# Redesigning a minibinder against a Paenibacillus alpha-beta barrel protein

The target was a stress responsive alpha-beta barrel domain-containing protein from Paenibacillus.

Target sequence, possibly a single domain of the protein: MLINNLLIKLKDNSPEIRDRVRETLLGMRGQIESLAGIEVREDVRTGQSPFDLMLITRYGSMEDYQAYLTHPKHVEVSTFMQTVIESGASLLYED

Starting design, a 94-residue minibinder: SLFLFGQIVAAMESLLKKIVAKFKAGDESELPKLIKKTRDLIEFYKTLGRNMRDYIKITDSESDIEEIREYLKVFKKRIAILEKVLARLERRAQ

All structures and binding outcomes here were predicted by computation rather than measured.

## F3S and I8V

Binding-wise, the F3S and I8V mutant was predicted to be severely impaired relative to the starting design. Both positions lay in the binder's first helix, where Phe3 had rested against target Leu6, on a strand, and Ile8 against target His74 and Val75, on a helix. The mutant could not be placed reliably on the target, so there were no new contacts to read. Each change removed nonpolar surface, a plausible cause, but this pair alone could not apportion the loss. The starting design was retained.

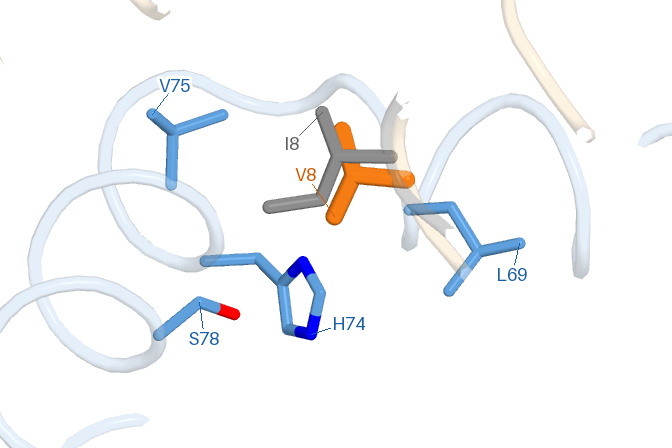
The I8V change, with the old side chain in gray, the new one in orange, and target Leu69, His74, Val75 and Ser78 in blue. The close-ups each come from a single predicted structure, whose polar contacts are dashed; the text goes by what most predictions agree on, which may be fewer bonds.

## Q7S and N51Y

Here is what Q7S and N51Y did to this binder: they kept predicted affinity about the same. In the first helix, Gln7 had only grazed target Tyr65, Leu69 and Ser90, and serine grazed Leu69 alone. In the second helix, Asn51 had packed against target Thr79 and hydrogen-bonded to it. Tyrosine gave up that bond but spread across target Val75, Glu76 and Thr79. The broader packing may have offset what was lost. Neither change was kept.

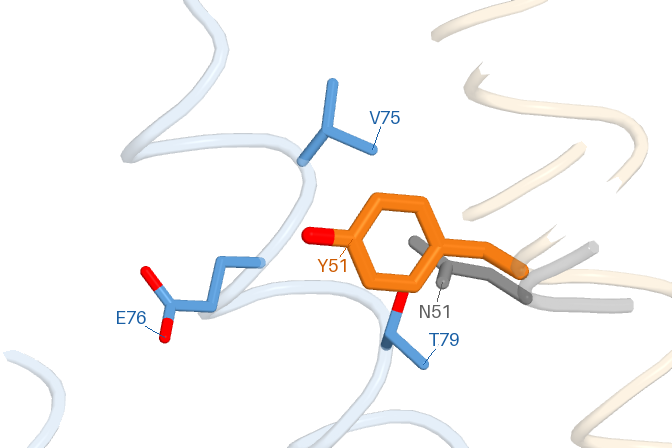
The N51Y change beside target Val75, Glu76 and Thr79.

## L15T and N51W

L15T with N51W weakened predicted binding to the target. Binder Leu15, in the first helix, had brushed target Thr70, whereas threonine brushed Gln66 instead. Tryptophan at binder position 51 covered the same target residues as tyrosine had, again without the hydrogen bond to Thr79. A wider footprint there was evidently no guarantee of improvement, although the cost could equally have come from putting a polar, beta-branched threonine into a helix. Both changes were dropped.

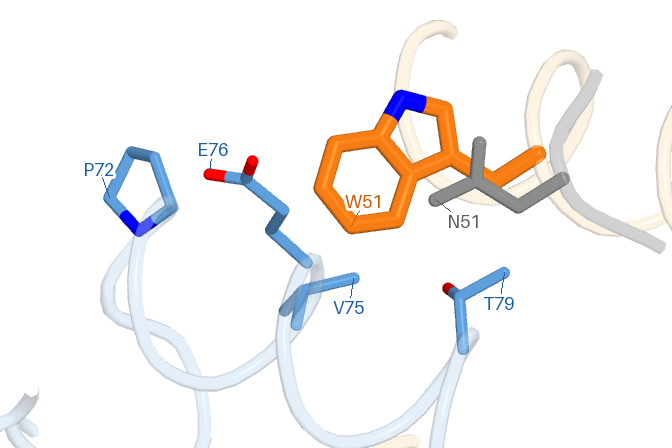
The N51W change with target Pro72, Val75, Glu76 and Thr79.

## A11Y

In terms of binding, the A11Y mutant was modelled as impaired. Binder Ala11 sat in the first helix against target Leu69, and tyrosine packed against that same leucine without finding another partner. The contacts did not explain the loss directly. My inference is that the two helices approached closely enough here to suit a methyl group better than an aromatic ring. Alanine stayed.

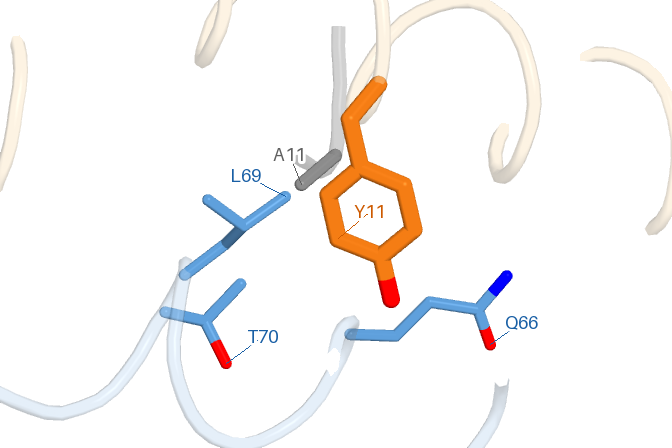
The A11Y change with target Gln66, Leu69 and Thr70.

## L4F

What L4F did to this binder was raise its predicted affinity. Near the start of the first helix, Leu4 had packed against target Met81, Gln82 and Ile85. Phenylalanine kept Met81 and Ile85 and, in place of packing on Gln82, reached target Leu6 and Ser78. The backbone hydrogen bond to Gln82 survived, and the neighbouring binder Phe3 gained a contact with target Ile85.

The larger ring probably filled the mostly nonpolar space between the target's helix and strand more completely. This mutant became the best design so far, and L4F was carried forward.

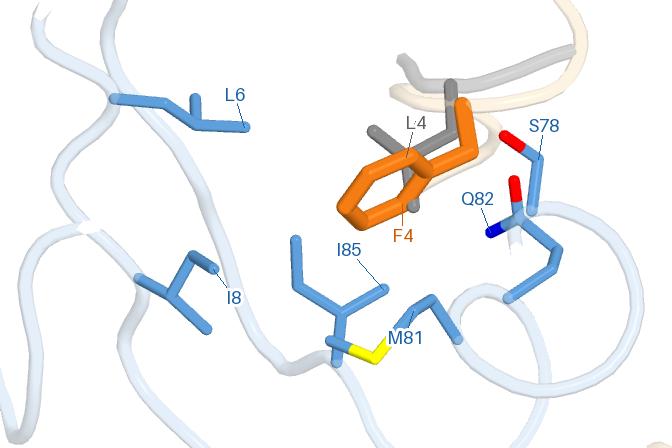
The L4F change among target Leu6, Ile8, Ser78, Met81, Gln82 and Ile85.

## N51Y and Y55K

Together, N51Y and Y55K greatly weakened computed binding compared with the L4F design. Both sat in the binder's second helix. This time Tyr51 only skimmed target Val75 and Thr79, without the hydrogen bond that asparagine had made. Binder Tyr55 had lain across target Gln82 and Thr83, whereas lysine held only Gln82, and binder Phe5 also lost its packing against target Thr79.

Because N51Y had been tolerated earlier, I suspect the loss of the ring at position 55, but the backgrounds differed and Y55K was not tested alone. The pair was discarded.

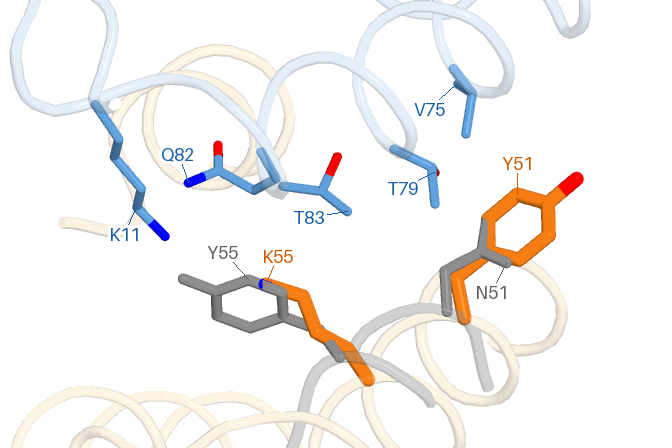
The N51Y and Y55K changes with target Lys11, Val75, Thr79, Gln82 and Thr83.

## A21E

Binding-wise, the A21E mutant was essentially unchanged in the prediction. Position 21 lay far along the binder's first helix, and neither alanine nor glutamate made a persistent contact with the target. The new charge presumably had nothing at the interface to help or disturb. The change was not adopted.

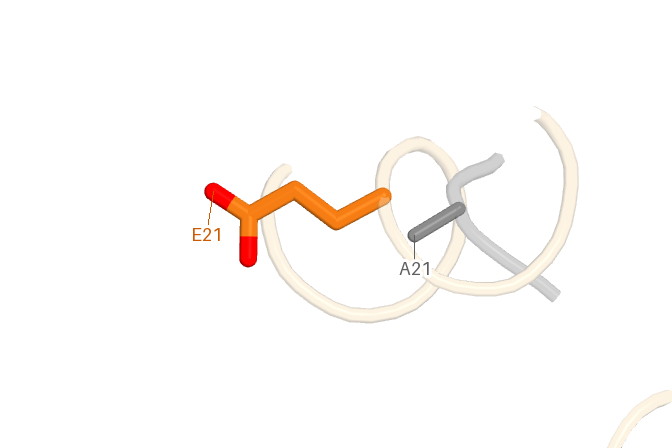
The A21E change, with no target residue close enough to be drawn.

## D60G

The effect of D60G was to leave predicted affinity about where it had been. Binder Asp60 sat in a loop and had no lasting contact with the target, and the same was true of glycine. Loops often accommodate glycine's flexibility, which may be why removing the side chain mattered so little. The best design so far still carried only L4F.

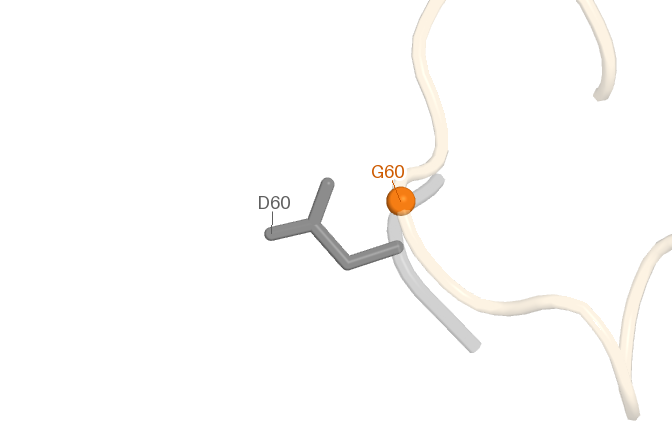
The D60G change, with no target residue near enough to be shown.

## I8V

I8V on its own left modelled binding to the target roughly unchanged. Binder Ile8 had packed against target His74 and Val75, while valine, one carbon smaller, only lightly touched those residues, Leu69 and Ser78. Farther along the first helix, binder Leu15 settled against target Thr70, perhaps compensating.

This tolerance pointed toward F3S as the more damaging half of the first mutant, with the caveat that Phe4 was now present and might have cushioned the change. Ile8 was retained.

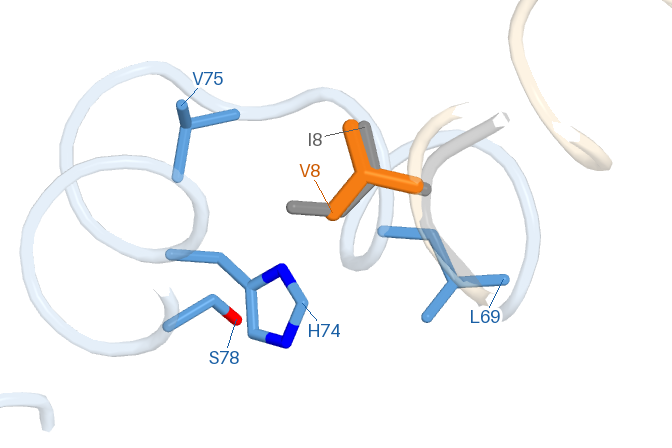
The I8V change with target Leu69, His74, Val75 and Ser78.

## L2R and L15E

As a binder, the L2R and L15E mutant was predicted to be badly impaired. Leu2, in the binder's N-terminal loop, had packed against target Gln82, and binder Leu15 had just reached target Thr70. No dependable binding arrangement emerged for the mutant. Charged groups are costly to strip of water, so replacing either leucine at the interface rim could have been unfavorable, but the two effects could not be separated. Neither change went forward.

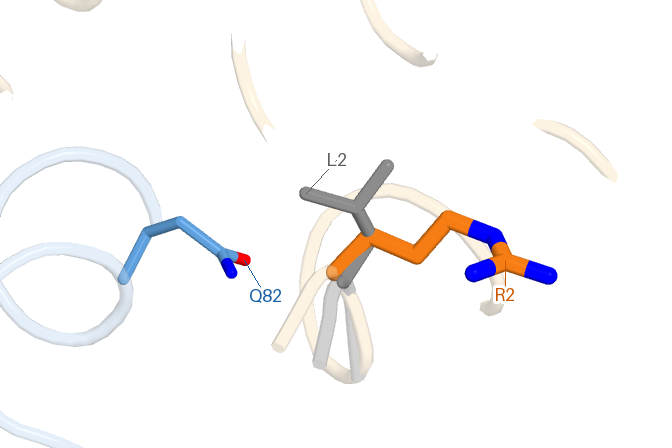
The L2R change beside target Gln82.

## F4H and Y55E

Here is what F4H and Y55E did: they sharply lowered predicted affinity. Binder Phe4 had packed against target Leu6, Ser78, Met81 and Ile85, and binder Tyr55 against target Gln82 and Thr83. With both replaced, the binder's position became too uncertain to assign contacts. Histidine is more polar than phenylalanine, and glutamate substitutes a charge for a broad ring, so both helices may have lost packing at once. Both aromatic residues stayed.

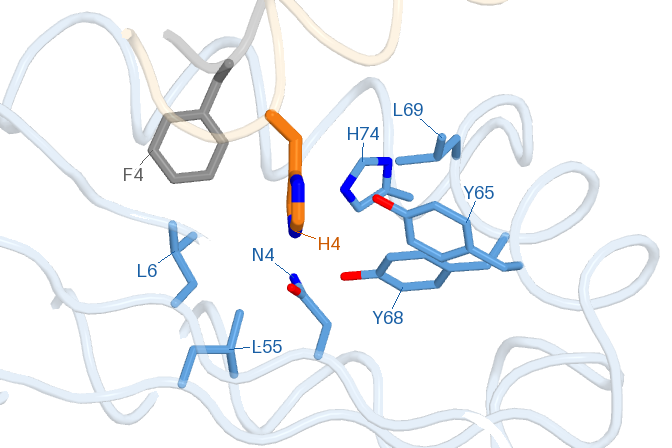
The F4H change with target Asn4, Leu6, Leu55, Tyr65, Tyr68, Leu69 and His74.

## F5I

F5I weakened the binding expected of this design. Phe5, near the start of the binder's first helix, had spanned target Thr79 and Gln82, about a helical turn apart. Isoleucine kept the packing and backbone hydrogen bond with Gln82 but no longer packed on Thr79. Hydrophobicity alone therefore seemed insufficient, and the reach of the flat ring probably mattered. The change was rejected.

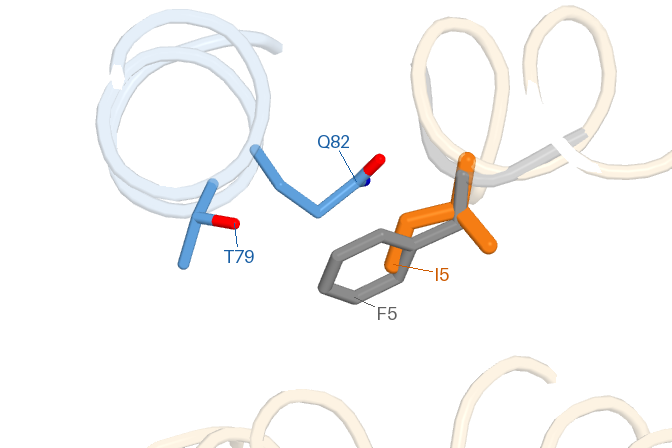
The F5I change with target Thr79 and Gln82.

## F5H

Binding-wise, the F5H mutant was computed to be severely impaired relative to the best design so far. Like isoleucine, histidine preserved the packing and backbone hydrogen bond with target Gln82 and lost target Thr79, so the contacts did not explain why it fared worse. A reasonable inference is that the smaller, more polar ring sacrificed hydrophobic character as well as reach. Phe5 remained.

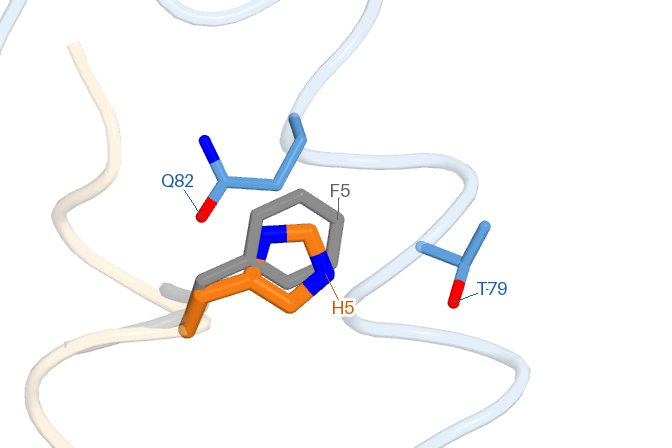
The F5H change beside target Thr79 and Gln82.

## K33E and F44G

What K33E and F44G did to this binder was raise its predicted affinity substantially. Both lay in the second helix. Position 33 made no sustained target contact as either lysine or glutamate. Phe44 had packed against target Thr70, and glycine simply gave that up, while binder Phe4 gained packing against target Gln82.

These contacts hardly accounted for so large a gain, especially as glycine usually destabilizes a helix. Removing the bulky ring may have let the binder seat better, or the charge reversal may have helped electrostatically, but neither change was tested alone. Both were carried forward with L4F in the new best design so far.

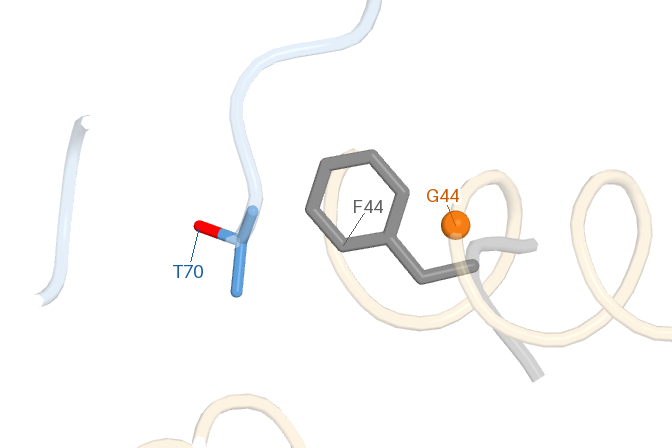
The F44G change with target Thr70.

## M12S and Y55N

M12S with Y55N greatly weakened predicted binding relative to that new design. In the binder's first helix, Met12 and its serine replacement both merely grazed target Thr70. The clearer difference was at binder position 55, where tyrosine's packing on target Gln82 and Thr83 gave way to faint contacts between asparagine and Thr79, Gln82 and Thr83. Losing Tyr55 again coincided with a large drop, although Met12 might also have supported the binder's own fold. Neither change was kept.

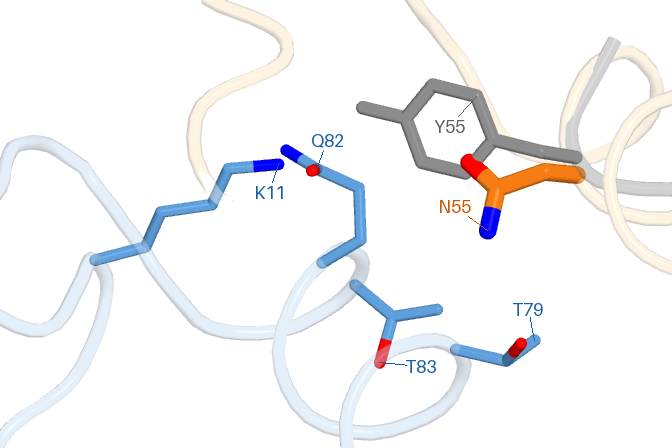
The Y55N change with target Lys11, Thr79, Gln82 and Thr83.

## F5E

In predicted binding, the F5E mutant was heavily impaired. Glutamate hydrogen-bonded to target Gln82 but lost phenylalanine's packing against Thr79 and Gln82, and the binder shifted on the target. Binder Ser1 and Phe3 lost their backbone hydrogen bonds to Gln82, and Phe3 came away from target Leu6.

New contacts formed farther along the first helix: binder Ala11 packed on target Gln66, binder Met12 on target Thr70, and binder Lys18 hydrogen-bonded to Gln66. They apparently could not replace the N-terminal grip. As with isoleucine and histidine, the result suggested a need for a large nonpolar ring, and Phe5 was kept.

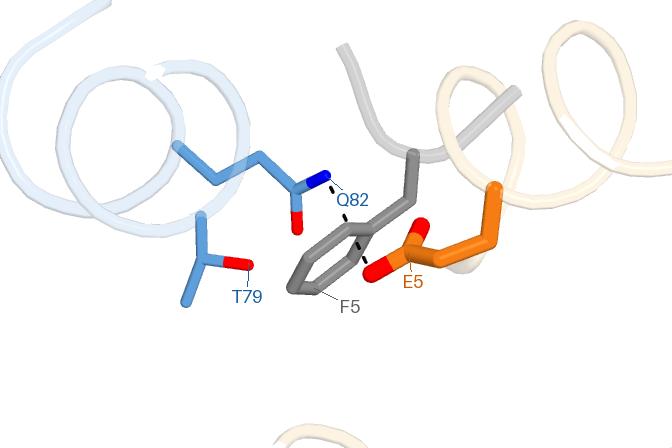
The F5E change with target Thr79 and Gln82.

## The final design and what the target wants

The best design overall carried L4F, K33E and F44G. It was predicted to bind far better than the starting design, and its interface was modelled with confidence.

Final sequence: SLFFFGQIVAAMESLLKKIVAKFKAGDESELPELIKKTRDLIEGYKTLGRNMRDYIKITDSESDIEEIREYLKVFKKRIAILEKVLARLERRAQ

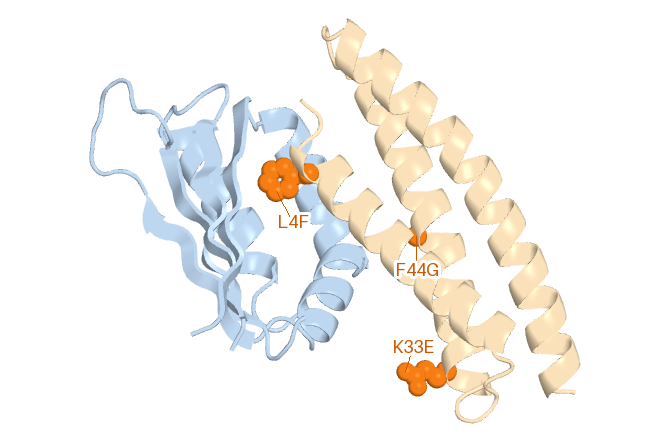
The whole final complex, with the target in pale blue, the binder in pale orange, and the side chains that differ from the start as orange spheres.

The predictions favored an aromatic cluster at the start of the binder's first helix. Phe3 lay against target Leu6, Ile85 and Gly88, Phe4 fitted among target Leu6, Ser78, Met81, Gln82 and Ile85, and Phe5 bridged target Thr79 and Gln82. Single changes supported phenylalanine over leucine at position 4, and over isoleucine, histidine or glutamate at position 5. Target Gln82 was the polar centre of this patch, making backbone hydrogen bonds with binder Ser1, Phe3, Phe4 and Phe5.

Farther along, the predictions favored modest nonpolar side chains on the binder: isoleucine or valine at position 8 near target Val75, alanine rather than tyrosine at 11 against target Leu69, and, less certainly, leucine at 15 against target Thr70. On the second helix, Asn51 hydrogen-bonded to target Thr79, Tyr55 covered target Gln82 and Thr83, and Ile58 packed on Thr83. Keeping Tyr55 looked prudent, and larger rings at 51 showed no advantage, though both lessons came from paired changes. Glu33 and Gly44 were favored as a pair, while the changes at 21 and 60 made little difference. Above all, the predictions argued against trading the aromatic residues around target Gln82 for smaller, polar or charged ones.